Target, an archaeal hydrolase of the HAD-IA family (possibly one domain of it): MDPFSKKQIKTIIFDLDGTLVDSMAIYIESIKHILSLCDVSIILRSNEVMPFAGLPAEVIYTHFLKKEGVYDSSKKEYLKNEFNKKFAELLDNKKDYFPKDSTACISQLKKKGYNIAIGTGASRAGTEKMVPKDTQDLLDTIITVDDVSTPKPNPETFLKAASLIDTDPDVCVVVGDGVNDFLAARDAKMSFILIKNSHNQDFDMVDDCDYVIDDLSELLDIF

Starting design, a 64-residue minibinder: MSRAERLLEQFADAVQASRDYQDDPANFPGADSGDPFNSAEARARQLRDSVGILARYTIRQLER

In silico complex, binder last:
Amino acid sequence: MDPFSKKQIKTIIFDLDGTLVDSMAIYIESIKHILSLCDVSIILRSNEVMPFAGLPAEVIYTHFLKKEGVYDSSKKEYLKNEFNKKFAELLDNKKDYFPKDSTACISQLKKKGYNIAIGTGASRAGTEKMVPKDTQDLLDTIITVDDVSTPKPNPETFLKAASLIDTDPDVCVVVGDGVNDFLAARDAKMSFILIKNSHNQDFDMVDDCDYVIDDLSELLDIF
Amino acid sequence: MSRAERLLEQFADAVQASRDYQDDPANFPGADSGDPFNSAEARARQLRDSVGILARYTIRQLER
Repeated sequence: MDPFSKKQIKTIIFDLDGTLVDSMAIYIESIKHILSLCDVSIILRSNEVMPFAGLPAEVIYTHFLKKEGVYDSSKKEYLKNEFNKKFAELLDNKKDYFPKDSTACISQLKKKGYNIAIGTGASRAGTEKMVPKDTQDLLDTIITVDDVSTPKPNPETFLKAASLIDTDPDVCVVVGDGVNDFLAARDAKMSFILIKNSHNQDFDMVDDCDYVIDDLSELLDIF
Repeated sequence: MSRAERLLEQFADAVQASRDYQDDPANFPGADSGDPFNSAEARARQLRDSVGILARYTIRQLER
């Protein structure tokens, strides 16, 4: 059944990390790297990271460092730089971090006449590194944390994407994997599709979402 | 410490981290600009809803 047929959706706004990009394992490993630099060795599993979903990585590793009694605030900028360096290194080593299925989905939705945007909490530089150039050329707009005053869960990211495309929120749908995507979309008065991934399987937002998918290709059946 | 107590501690930690993040004005530079989505009331609502989602997650973990 098509849950959006009455809304006449025109614009689809994708989150990046965990939605279009297979980056969650890299994110978790980068946090573990910061902890190991401070002699904290813990097993971070999806259930230990997902409760913090939507918070910056600095907040997460700082929490664990404080919990272990080893947080040194004088190292704040050093640890932030080391996180970004490790994340970039791991991303470079993962040759197919932007799956061809993500590009194919975006291409087919564009052929069907939809406006396509990215609305992400990632930096502009990180986004341009993660999204292949040919995929960037398909997008109507890209809004990053560098383009807004207030990040998710504030709706600004998604509202700015819709404004630049000149579409009303009531014909927009956000596709995302996280709590902050859901909250931002709700406050933007947009529809929300939850995509399940290997890191959010236990995070149940089904009653709060307009639809739930397990794979991006399901969007081609919905729209 | 039991498994249930450990899971409840993780829940409490995540709520505390979320609250500390939202209470730091440096994270919300537009708060004084009159943005209705960045008011204290809006952030409190977002925290309440986030806590509700997190509580459902914790309950599912306890059921395993």

The binder lays two helices against the target. Helix 1 meets target P51, F52 and L55 and reaches H63 and K67. Helix 2 runs from target P153 and P155, past the hydrophobic V179, F182 and F203, to the acidic D202, D204 and D208, with target R186 and D187 alongside. All structures and binding changes here come from computer prediction, with nothing measured at the bench. Every edit is to the binder, and each design is compared with the reference, the best so far, which at first is the starting design.

Q: What does S18H do in helix 1?

A: It is predicted to boost binding. Serine only grazes target L55, whereas histidine packs against it and hydrogen-bonds to the backbone of target P51. A longer side chain with a polar ring probably suits a spot offering both a greasy surface and a backbone partner. This design becomes the reference.

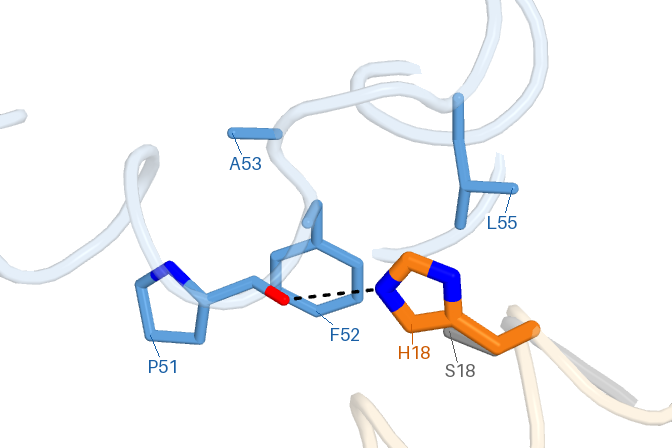
S18H near target P51, F52 and L55, with the old side chain gray, the new one orange and target residues blue. Only one of the repeated predictions is pictured each time, with dashes for its possible hydrogen bonds; the discussion ignores those that don't recur across predictions.

Q: What about A14D, one turn earlier?

A: Predicted binding is weaker. Alanine rests on target P51 and F52, while aspartate keeps only F52, and binder H18 comes away from target L55. A carboxylate is probably ill suited to these nonpolar rings. A14 stays.

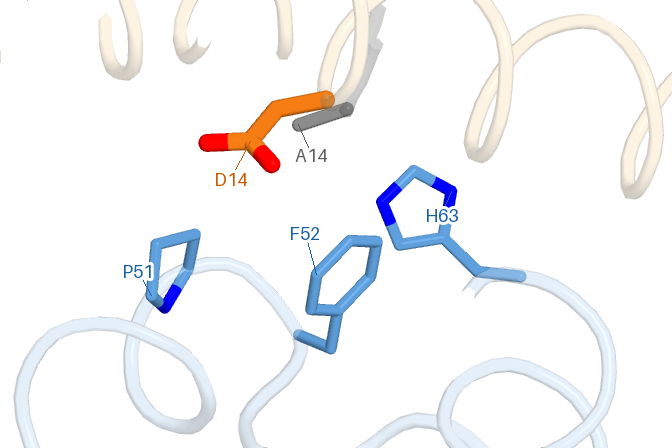
A14D beside target P51, F52 and H63.

Q: How does D13L/H18Y/Q46W/R60N fare?

A: It is expected to hurt badly, and no reliable pose emerges. In the reference, D13 pairs with target K67, H18 bonds to the backbone of target P51, Q46 lies on target P153 and R60 pairs with target D204. With both helices altered and no new contacts to trust, no single edit can be blamed. The reference stands.

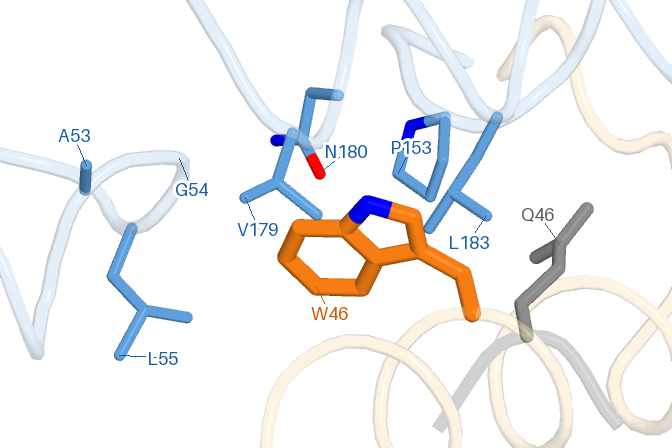
Q46W near target P153, V179, N180 and L183, with the variant laid onto the earlier design's pose.

Q: What comes of S50A/R60K in helix 2?

A: The modelled interface improves. Position 50 only brushes target V179 and L183 with either residue, though alanine favors a helix and suits nonpolar neighbors. K60 gives up arginine's packing on target D202 and D204 and its salt bridge to D204. Elsewhere, binder R6 gains a salt bridge to target E48. The contacts at the edited positions do not explain the gain, but both edits join the reference.

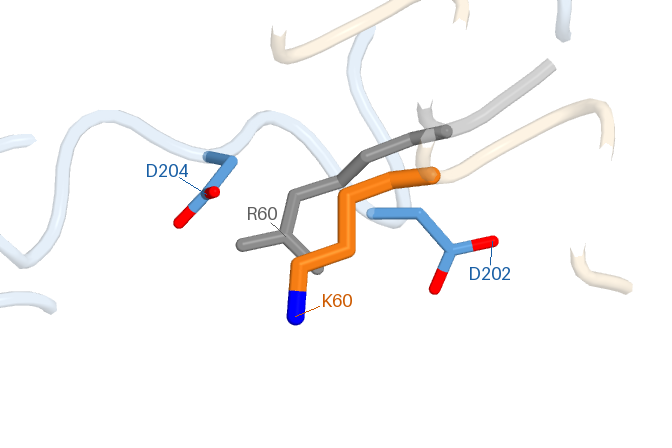
R60K next to target D202 and D204.

Q: And F37M/D49N, in the same helix?

A: This pair is predicted to impair binding severely. M37 keeps phenylalanine's packing on target P155 and D187 and adds a backbone hydrogen bond to N154. Neutral N49 loses aspartate's salt bridge to target R186 and scarcely reaches L183. The missing charge pair is a plausible cause, although the edits are not separated. Neither is kept.

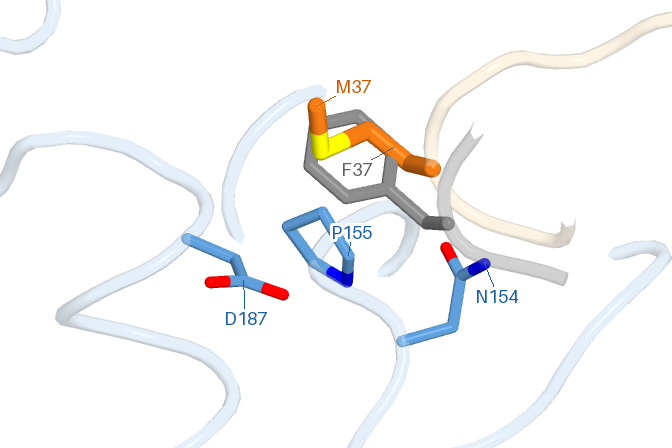
F37M with target N154, P155 and D187.

Q: What happens with H18S/D35N?

A: The modelled interface deteriorates. Serine at 18 gives up the bond to the backbone of target P51 and most of the contact with L55. In the loop, D35 only skims target N154, and N35 has no lasting partner. Since S18H helped on its own, its reversal probably explains at least part of the loss. The reference is unchanged.

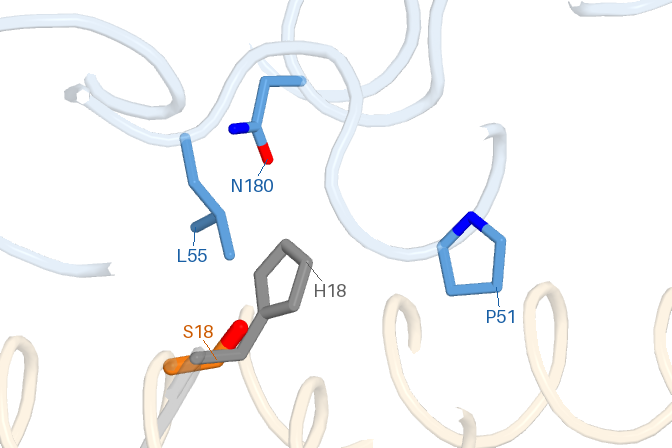
H18S among target P51, L55 and N180.

Q: How does the target respond to Q46F/D49L in helix 2?

A: Predicted binding is much weaker. Q46 hydrogen-bonds to target D187 and the backbone of P153. Phenylalanine can do neither, though it packs on target P153, V179, N180 and L183. L49 trades the salt bridge to target R186 for packing on L183. The added nonpolar contact apparently fails to repay the lost polar pairings, and both edits are dropped.

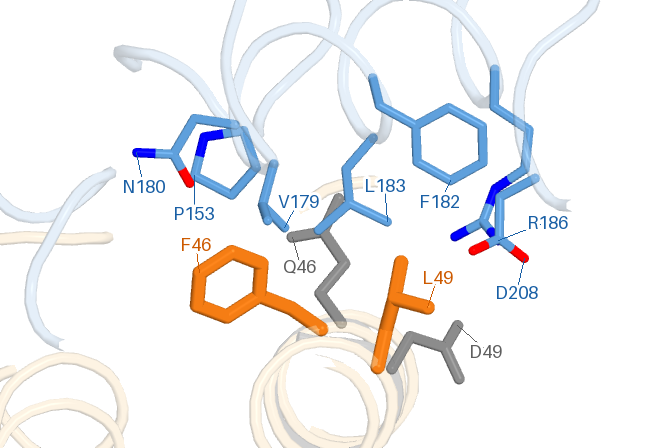
Q46F and D49L near target P153, V179, L183 and R186.

Q: What is the effect of Y57A, further along helix 2?

A: Predicted binding is about the same. Tyrosine covers target M50, P51, D202 and F203, and alanine retains only F203. Meanwhile binder L54 picks up target F203 and binder K60 pairs with target D207, which may compensate. The large ring seems dispensable despite its broad footprint. With no clear gain, the reference keeps Y57.

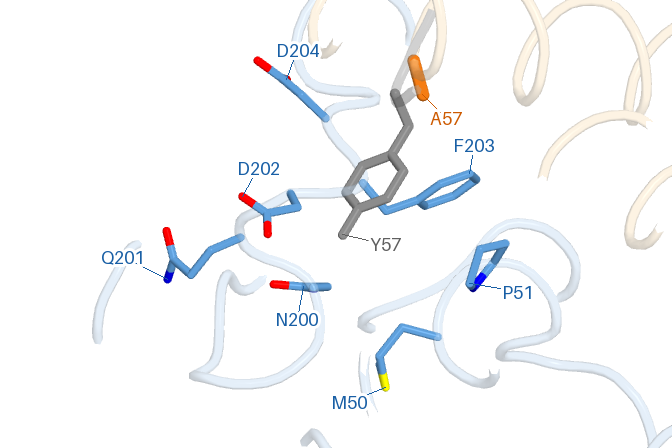
Y57A beside target M50, P51, D202 and F203.

Q: What follows from A14N/F37Y/Q46R/Y57F?

A: The combination is expected to hurt. N14 holds target P51 but loses F52. Y37 extends its packing to target L159, R46 replaces glutamine's hydrogen bonds with a salt bridge to target D187, and F57 swaps target M50 for N47. Binder R6 and E9 lose their salt bridges to target E48 and K67. The change at 14 echoes A14D, but the cause cannot be isolated. Nothing carries forward.

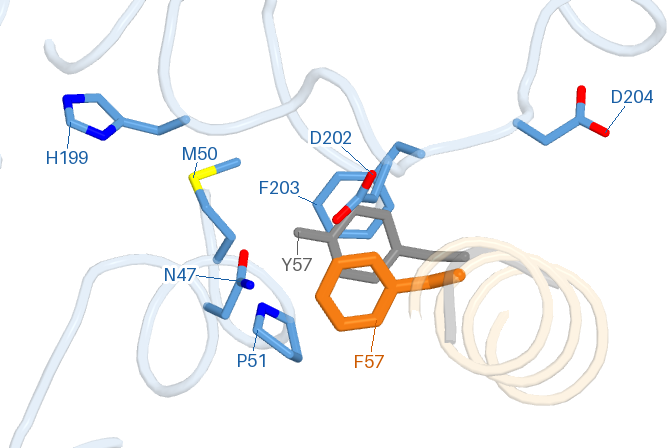
Y57F among target N47, M50, P51, D202 and F203.

Q: Where does F37K/Q46W/L47F/Y57A lead?

A: Predicted binding is stronger. W46 packs on target P153, N154 and L183 while keeping a hydrogen bond to D187. Unlike phenylalanine, tryptophan combines a broad ring with a hydrogen-bond donor, which may suit this partly polar patch. K37 keeps target P155 but leaves D187, position 47 has no stable contact before or after, and A57 touches target M50 and F203.

Y57A was neutral alone and Q46W also appeared in a design that fared badly, so the credit belongs to the set. All four edits enter the reference.

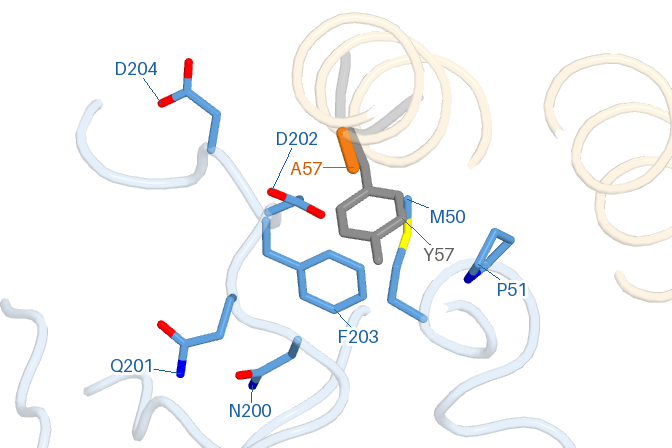
Y57A with target M50, P51, D202 and F203.

Q: What does L7H/Q10Y/H18Y/A50M bring?

A: It is predicted to diminish binding. Y10 goes from glutamine's light touch to packing on target L44, E48 and F52, with a bond to the backbone of I43, and M50 now packs on target V179. However, H7 loses most of leucine's contact with target E48, and Y18 keeps target L55 without histidine's bond to P51. Those losses may outweigh the new packing. The edits are set aside.

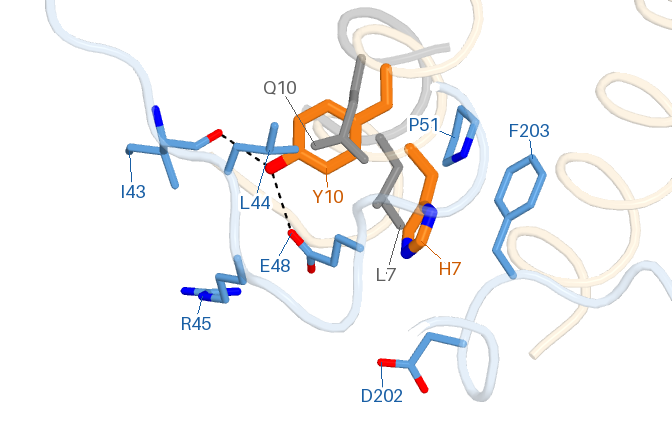
Q10Y and L7H near target I43, L44, R45 and E48.

Q: How about Q22L/N38E?

A: This pair is expected to help. In helix 1, Q22 hardly reaches target P153, while leucine packs on it, a natural match for proline's nonpolar ring. In helix 2, E38 loses asparagine's faint contact with target T150 and N154. Binder R3 also gains a salt bridge to target E48. Leucine offers the more visible explanation, though it is not tested alone. Both edits pass into the reference.

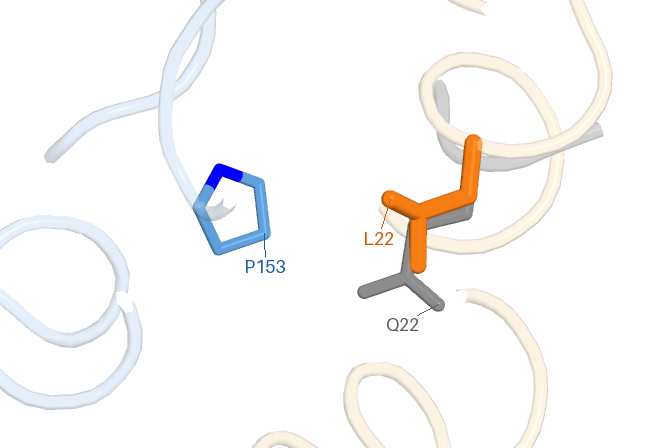
Q22L next to target P153.

Q: What does D13S change in helix 1?

A: Predicted binding holds roughly steady. Serine loses the salt bridge to target K67, but still packs on F52, H63 and F64 and hydrogen-bonds to H63. A small polar residue therefore seems sufficient, perhaps because a salt bridge near solvent adds little. The reference retains D13.

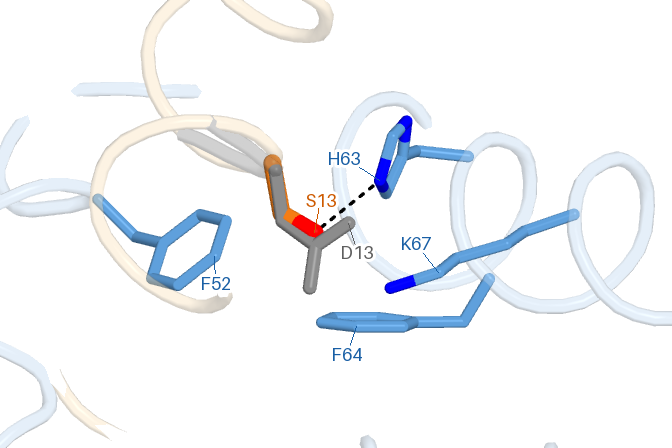
D13S among target F52, H63, F64 and K67.

Q: What is the result of D20S/I53V?

A: The modelled interface deteriorates sharply. In helix 1, D20 only grazes target H63, and serine has no lasting contact. In helix 2, I53 sits among target V179, F182, F203 and M205, and the shorter valine no longer reaches F203. Underfilling this hydrophobic pocket is the likelier cause, though D20S may contribute. Both are discarded.

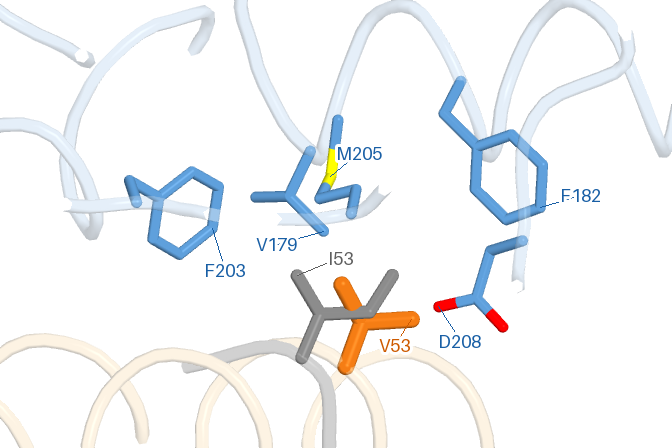
I53V with target V179, F182, F203 and M205.

Q: And R6M/D20L/R45Q/I53A?

A: These edits are expected to hurt greatly, and the binder shifts on the target. M6 and Q45 lose the arginines' salt bridges to target E48 and D187, respectively. A53 all but vacates the hydrophobic pocket, just brushing target V179 and L183. L20 gains packing on target V59, T62 and H63, apparently too little to compensate. The reference remains as it is.

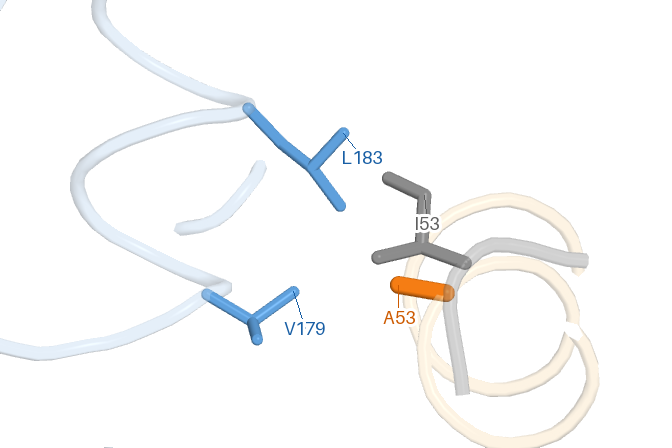
I53A near target V179 and L183, with the old binder laid onto the new pose.

Q: How does R6W/L7N/Y21I/Q61H turn out?

A: Predicted binding is far weaker, with no dependable placement of the binder. In the reference, R6, L7 and Q61 all engage target E48, while Y21 packs on target L55, P56 and V59 and bonds to the backbone of K152. Disturbing both areas together may be too much, but the individual effects are unknown. None is adopted.

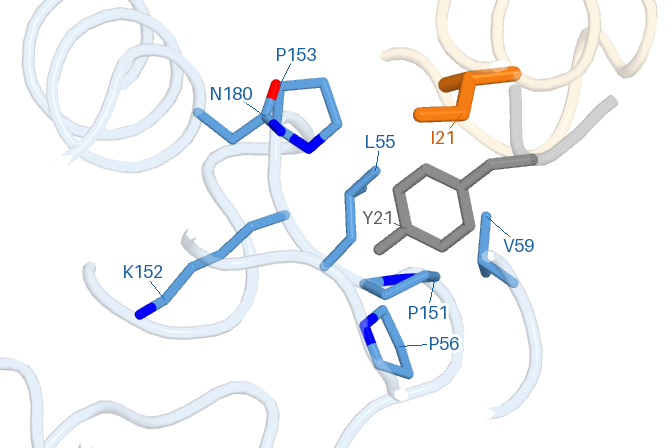
Y21I near target L55, P56, V59 and K152, with the variant laid onto the earlier design's pose.

Q: What happens under D13E/D20N/R45L/L54R?

A: The set is predicted to impair binding heavily, and the binder takes a different pose. E13 keeps target H63 and K67 but loses F52 and F64, N20 moves from grazing target H63 to grazing K66, and L45 forfeits the salt bridge to target D187. R54 replaces leucine's packing on target M50 and P51 with hydrogen bonds to N180 and the P51 backbone. A charge in that nonpolar spot may help drive the rearrangement. The reference again stands.

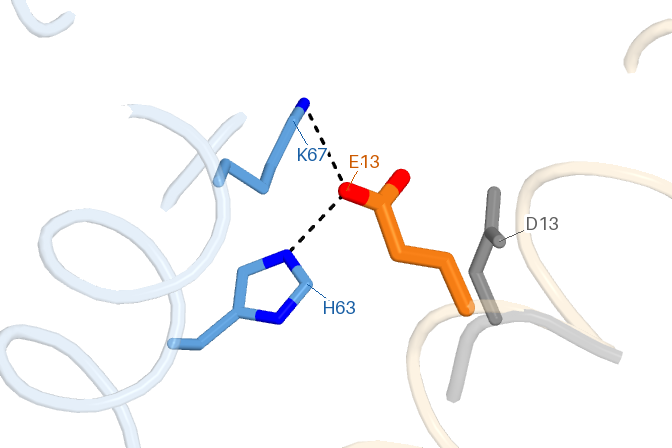
D13E beside target H63 and K67, with the old binder laid onto the new pose.

Q: What about R6K/A14V in helix 1?

A: Predicted binding falls steeply, and no trustworthy pose is found. R6 packs on target I43 and pairs with E48, and lysine keeps the charge with a different shape. At 14, branched valine may crowd target P51 and F52. That would fit the other substitutions for this alanine, but remains an inference. Neither edit is kept.

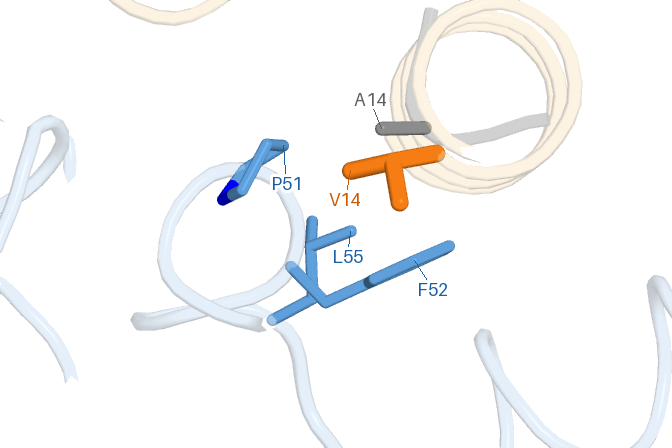
A14V near target P51, F52 and L55, with the variant laid onto the earlier design's pose.

The best design overall is the reference established by Q22L/N38E. It carries S18H/Q22L/F37K/N38E/Q46W/L47F/S50A/Y57A/R60K, its interface is modelled with confidence, and its predicted binding is much stronger than that of the starting design.

Final sequence: MSRAERLLEQFADAVQAHRDYLDDPANFPGADSGDPKESAEARARWFRDAVGILARATIKQLER

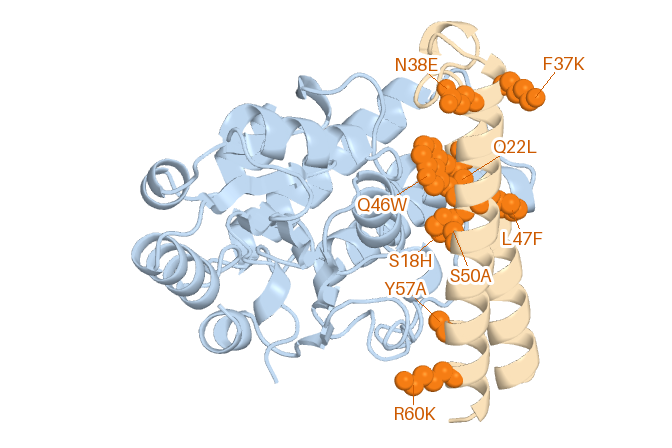
The whole final complex, with the target pale blue, the binder pale orange and side chains that differ from the start as orange spheres.

For this target, the predictions favor a binder that fits closely around target P51, F52 and L55, with a small alanine at 14 and a histidine at 18 that both packs and hydrogen-bonds. These preferences have support from single edits. So does the tolerance for serine at 13 and alanine at 57.

Evidence from combined edits is less certain. It favors isoleucine at 53 to fill the pocket of target V179, F182, F203 and M205, leucine at 54 against target M50 and P51, and Y21 on target L55, P56 and V59. Around target P153, it favors leucine at 22 and tryptophan at 46, which also bonds to target D187. The favored charge pairs are binder D49 with target R186, binder R45 with target D187 and binder R6 with target E48.

The predictions argue against enlarging or charging position 14, shrinking 53, putting a charge at 54, or giving up the polar pairings at 18 and 49 in return for more nonpolar contact.